Researcher: The target is a Clp amino terminal domain-containing protein from Frankiaceae, and the binder is a 65-residue minibinder.

Target: MPARFTPDARYVIETSQAEALRLGHGSIRTEHILLALIHEEAGEAGEVLRSLGVTARAARLLAEELGGADQNTLGRTLPFTPRVRKVLEGSLREATDHGHERISAAHLLLALFHEDVRGGHDLLTQLGVDPSQVRSQVEAALASPPAGP

Starting design: QKKLSLTDEDYKEIFFILVARYIINNNYSGKSDEELIEIFEKYAEKYGGDFDFDSEEFLKFFKQL

Folding the sequences together gives this model.
Amino acid sequence: MPARFTPDARYVIETSQAEALRLGHGSIRTEHILLALIHEEAGEAGEVLRSLGVTARAARLLAEELGGADQNTLGRTLPFTPRVRKVLEGSLREATDHGHERISAAHLLLALFHEDVRGGHDLLTQLGVDPSQVRSQVEAALASPPAGP
Amino acid sequence: QKKLSLTDEDYKEIFFILVARYIINNNYSGKSDEELIEIFEKYAEKYGGDFDFDSEEFLKFFKQL
């Protein structure tokens, strides 16, 4: 099956569902995307976030706090929310704007800050990170050839 | 000059990834083909939106993981 998403983007997509399910949340939200992006398997996107001080522990606690107001209990499969759908659409736009054929985890991270994705900016701010710094460093990483695995 | 948008095949890829992960995480991998199709169809009914994803194609995808 030809793939639109790189392996690190696939990892982020599937891991965001796993994180939502583990937390007992009823939908895949932007905070689950962010939590998945921090994992080592998300490649350069995760490296940028971690280098700026975002930790998996802090991101998990934030996702738990936000989902604590969500009474959806697990027993079912999960959709992605309209906001996450906008992240997916925006990531294609990011890949295309950078001249890339496939969507990577870095493109997903950039799309998280799109203005039509409400709340992405606030997630980073609550984790103590300047979203403009994240964007700047992700843009720099996308402009450089990847170092390889 | 079409507007840039994910295709139905792109959403199928995403959807298949999510259902496969759901099946694995719930330890359903050992279920029969008919049971796996039923799980897929329930997921698609609830979360597939306007897409008409093929359950036999999903099963083929899942078996190749």

How does the binder sit?

Modeller: All structures and binding effects here are computed, not measured. The binder's first helix lays Ile14 and Leu18 against a hydrophobic patch around target Ile13 and Phe80, while its Asp10, Glu13 and Arg21 form salt bridges with target Arg4, Arg10 and Glu14, respectively. Its opening loop rests on target Leu92, its second helix meets the loop around target Thr77, and its third touches target Met1.

Researcher: What does the first step, S5D+Y43Q, do?

Modeller: It is predicted to bind worse, with no reliable pose to explain why. Binder Ser5 only grazes the target, whereas Tyr43 hydrogen-bonds to target Gln17 and packs against Thr77.

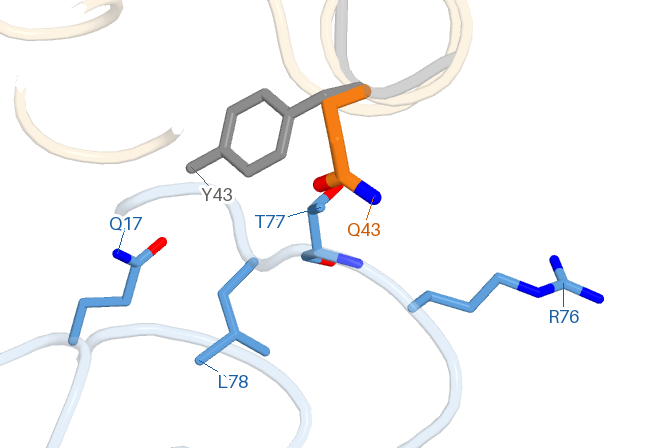
Y43Q, laid onto the earlier pose, near target Gln17 and Thr77, with old side chains gray, new ones orange and target residues blue. The close-ups each come from a single predicted structure, whose polar contacts are dashed; only those that persist from model to model count as bonds in the text.

Researcher: And L6Y+D10E+Y47D?

Modeller: Predicted binding is worse, and the placement is uncertain. The substitutions may disturb binder Leu6's fit against target Leu88 and Leu92, the salt bridge to target Arg4, or ring packing on target Pro79.

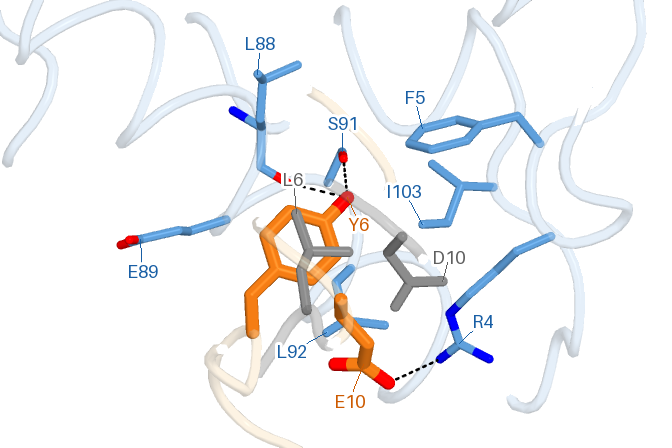
L6Y and D10E near target Arg4, Leu88 and Leu92.

Researcher: What about E13D+Y22R+N25L?

Modeller: This too is predicted to bind worse, without a trustworthy pose. A shorter acid might not reach target Arg10, and the new arginine could repel target Arg76.

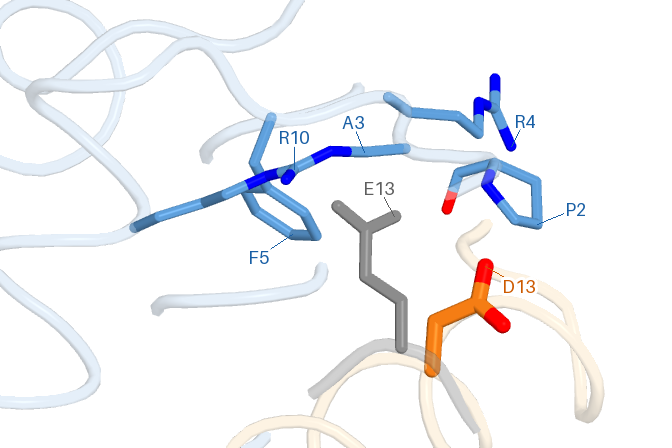
E13D near target Arg4 and Arg10.

Researcher: How does V19I+Y43Q+K46N fare?

Modeller: It is predicted to bind better and becomes the running best. Binder Gln43 gives up target Gln17 but hydrogen-bonds to Thr77, including its backbone. Binder Asn46 also bonds to that threonine, replacing a lysine that sat near the like-charged target Arg76. Binder Ile19 makes only light contact. Neutral amides seem to suit this loop, though Y43Q also appeared in the unsuccessful first step.

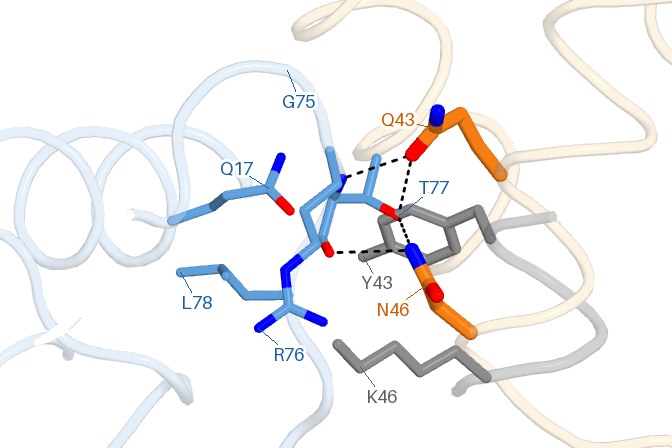
Y43Q and K46N beside target Arg76 and Thr77.

Researcher: What comes of Y11W+Y22W?

Modeller: The pair is predicted to bind far better, and both carry forward. Binder Trp11 retains the hydrogen bond to target Glu89 and spreads across Phe80, Arg85 and Leu88. Binder Trp22 still covers target Gly75 through Thr77, with its hydrogen bond moving from the backbone of Gly75 to that of Arg76. Larger rings plausibly bury more surface, but their shares cannot be separated.

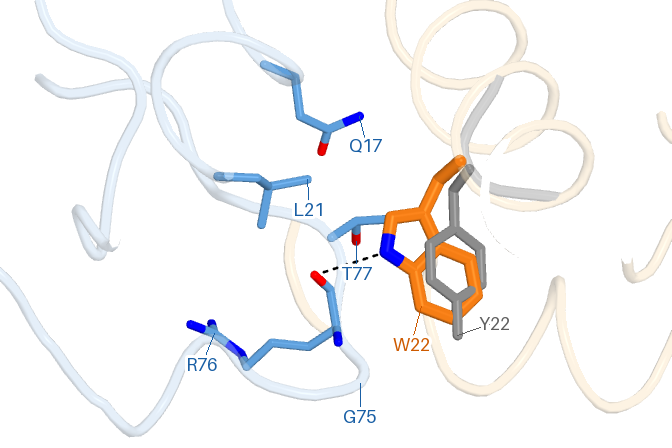
Y22W beside target Gly75, Arg76 and Thr77.

Researcher: And L18N+N46E+Y47P?

Modeller: Far worse binding is predicted. Binder Asn18 loses the leucine's packing on target Ile13, Ile28 and Phe80, and binder Pro47 has no lasting hold on the target. Binder Glu46 trades hydrogen bonds to target Thr77 for a salt bridge with Arg76, apparently too little compensation.

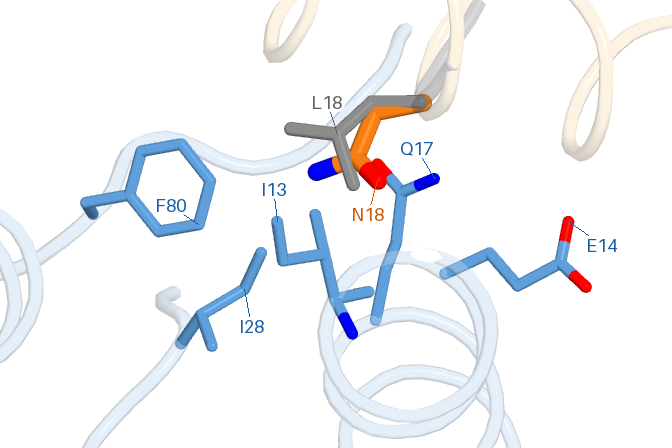
L18N near target Ile13, Ile28 and Phe80.

Researcher: What happens with L4H+L6M+Q43R?

Modeller: The variant is predicted to bind far worse. Binder His4 only brushes the target helix around Leu92, while Met6 keeps the leucine's contacts. Binder Arg43 loses some bonding to target Thr77 and its packing on Arg76, perhaps because the positive charges repel.

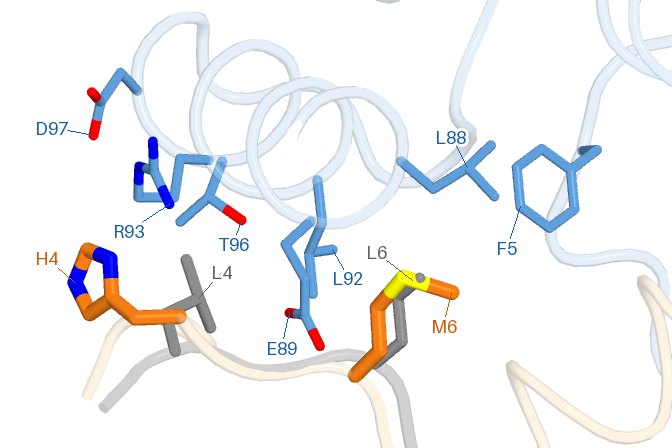
L4H and L6M near target Leu88, Leu92 and Thr96.

Researcher: How about L4F+L18F+F61Y?

Modeller: Again the prediction is far worse binding. Binder Phe4 retains only target Thr96, and binder Tyr61 loosens from target Met1. Binder Phe18 keeps the leucine's partners, so the contacts do not show whether its bulk hurts.

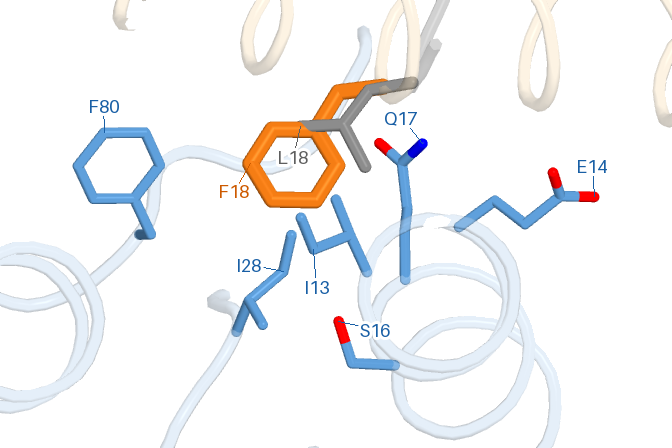
L18F among target Ile13, Gln17, Ile28 and Phe80.

Researcher: And L4D+S5D?

Modeller: Predicted binding is about the same, so the running best stands. Binder Asp4 leaves target Leu92 and Thr96 but still meets Arg93, while binder Asp5 lies near the like-charged target Glu89. The leucine's packing here appears dispensable.

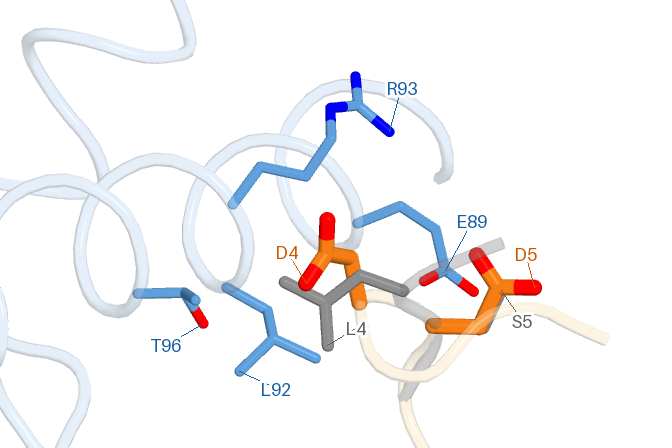
L4D and S5D near target Glu89 and Arg93.

Researcher: What does L18F+R21F+Y47F do?

Modeller: It is predicted to bind far worse, and no dependable pose emerges. Phenylalanine can neither keep binder Arg21's salt bridge to target Glu14 nor supply Tyr47's hydroxyl, which may contribute.

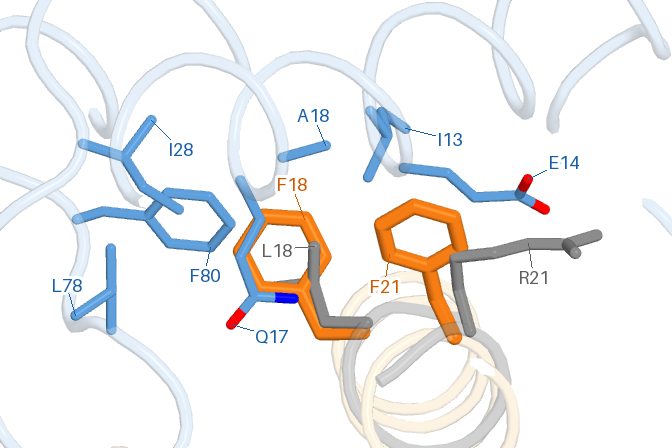
L18F and R21F near target Ile13, Glu14 and Phe80.

Researcher: And I14L+R21K+Y47F?

Modeller: This is predicted to bind worse. Binder Lys21 touches target Glu14 without the salt bridge. Binder Phe47 loses the tyrosine's hydrogen bonds to target Gln17, Thr77 and Leu78, and its packing on Pro79. Binder Leu14 exchanges target Phe80 for Leu88. The polar losses seem the likelier cause.

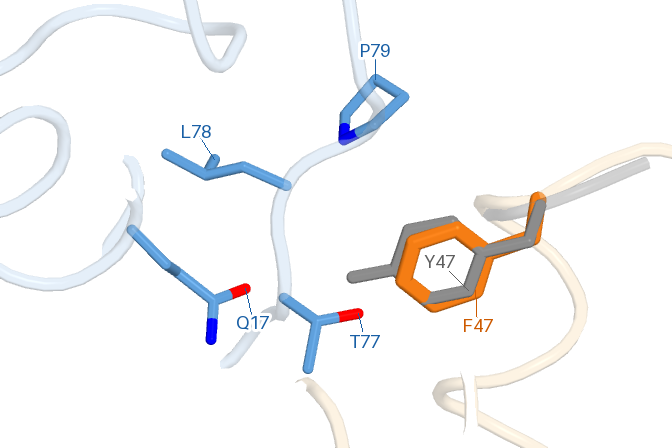
Y47F beside target Gln17, Thr77 and Pro79.

Researcher: Where does L4D+I14L+I17L lead?

Modeller: To a design predicted to bind better, which becomes the running best. Binder Leu14 adds target Leu88 while keeping Phe5, Ile13 and Phe80. Binder Leu17 packs on target Arg10 and Glu14 as before, Asp4 makes only glancing contact, and Tyr47 loses its bond to target Gln17. Leucine's shape and stronger helix preference may help, but no substitution is isolated.

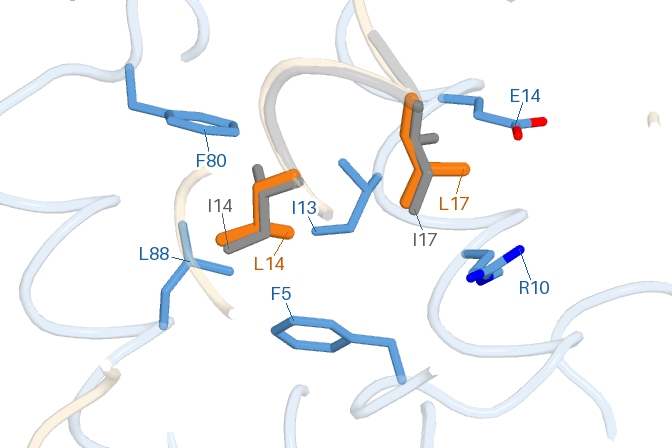
I14L and I17L near target Phe5, Arg10, Phe80 and Leu88.

Researcher: What about S5D+E41K+Y47F?

Modeller: Binding is predicted to be worse. Binder Phe47 keeps its packing but loses the hydrogen bonds to target Thr77 and Leu78, which suggests the hydroxyl matters. However, binder Asp5 also sits near negative target Glu89. Binder position 41 has no stable contact either way.

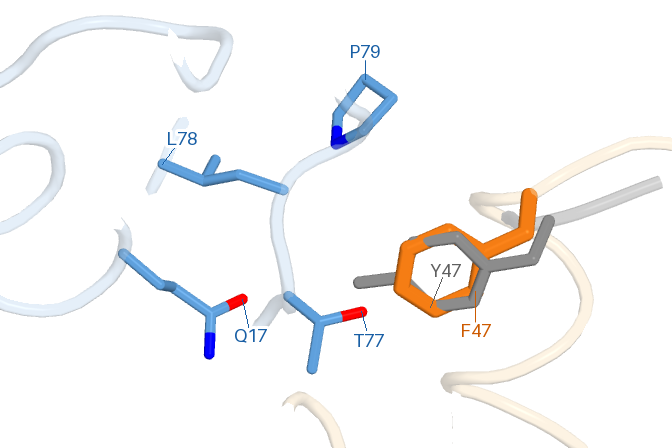
Y47F beside target Thr77, Leu78 and Pro79.

Researcher: And L17I+R21K+Y47F?

Modeller: That combination is also predicted to bind worse. Binder Ile17 adds contact with target Ile13, but the salt bridge to target Glu14 and binder position 47's hydrogen bonds disappear. The extra packing seemingly cannot replace them.

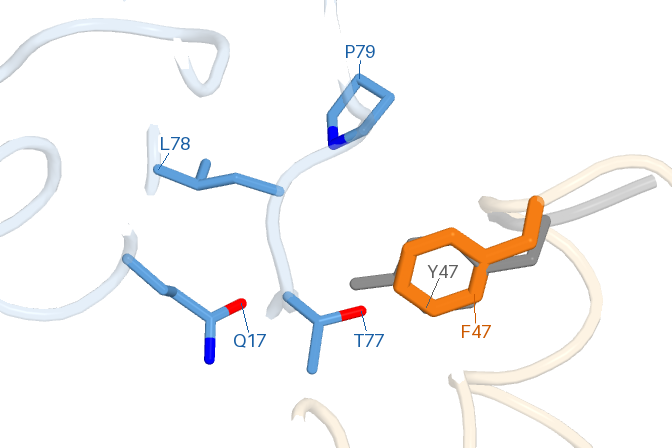
Y47F near target Gln17, Thr77 and Leu78.

Researcher: How does L14I+F15E+L18A turn out?

Modeller: It is predicted to bind far worse. Binder Ile14 keeps the same partners, but Ala18 is too short to pack into the hydrophobic patch, and Glu15 and Trp11 both lose target Phe80. Uncovering this patch is probably costly.

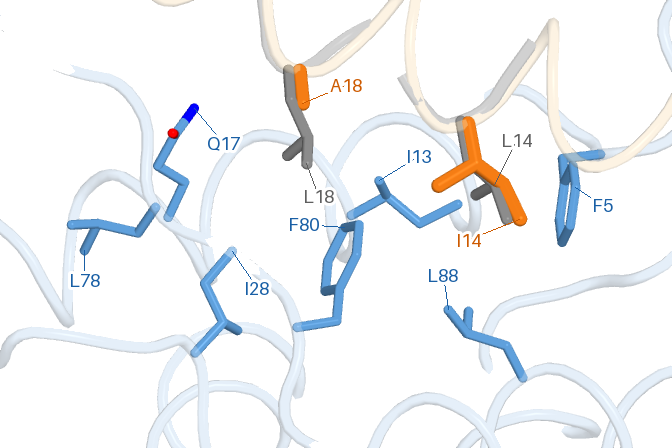
L14I and L18A near target Ile13, Ile28 and Phe80.

Researcher: And R21K+W22F+Y47F?

Modeller: Worse binding is expected. Binder Phe22 still covers the target loop but lacks the ring NH to bond with the backbone of target Arg76. The salt bridge to target Glu14 and the binder tyrosine's hydrogen bonds go too, so the blame may be shared.

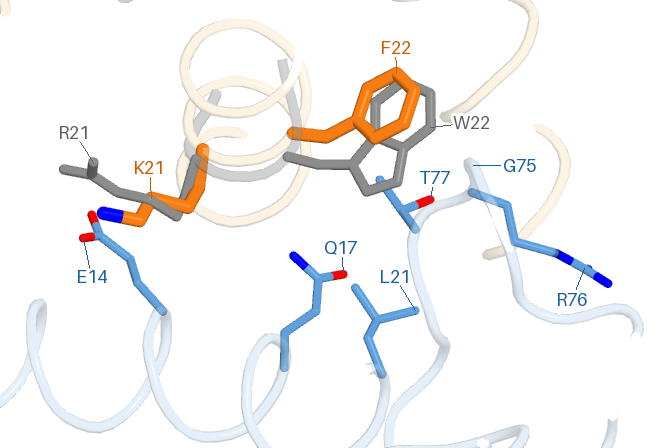
W22F and R21K near target Glu14 and Arg76.

Researcher: What does K12I+L14I+I19V give?

Modeller: A variant predicted to bind worse. Binder Ile12 still packs on target Met1, and binder Val19 remains marginal. Binder Ile14 loses target Leu88, while binder Glu13 loses its bond to the backbone of target Phe5. These small shifts only tentatively explain the result.

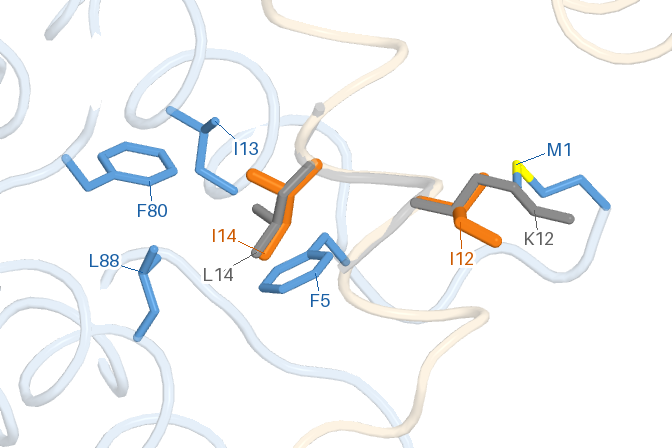
L14I and K12I near target Met1, Phe5 and Leu88.

Researcher: Which design is best overall?

Modeller: The one carrying L4D+Y11W+I14L+I17L+V19I+Y22W+Y43Q+K46N. It is predicted to bind far better than the start, with a confidently modelled interface.

Final design: QKKDSLTDEDWKELFFLLIARWIINNNYSGKSDEELIEIFEKQAENYGGDFDFDSEEFLKFFKQL

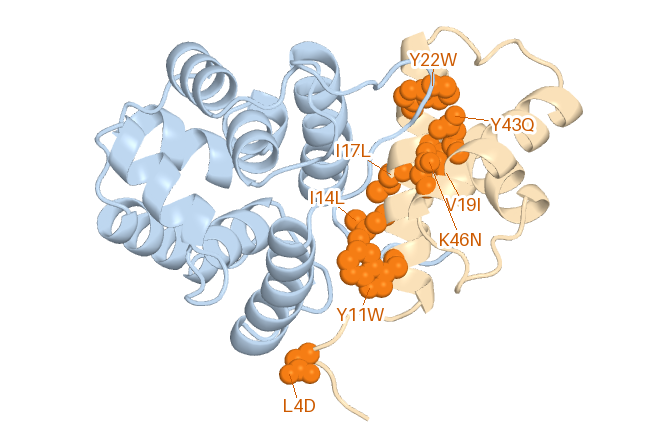
The whole final complex, with the target pale blue, the binder pale orange and side chains that differ from the start as orange spheres.

Researcher: What does this target want from a binder?

Modeller: The predictions favor a hydrophobic center, with binder Trp11, Leu14, Phe15 and Leu18 around target Phe80, flanked by binder Leu6 and Leu17. At its edges, they favor binder Asp10, Glu13 and Arg21 opposite target Arg4, Arg10 and Glu14. The target loop from Gly75 to Pro79 suits side chains that can hydrogen-bond to its backbone: binder Trp22, Gln43, Asn46 and Tyr47. Binder position 4 tolerates aspartate.

Because substitutions came in groups, the cautions are inferences. The predictions argue against replacing binder Leu18 with a small, polar or aromatic residue, giving up binder Arg21's salt bridge, removing binder Tyr47's hydroxyl, or placing positive charge beside target Arg76.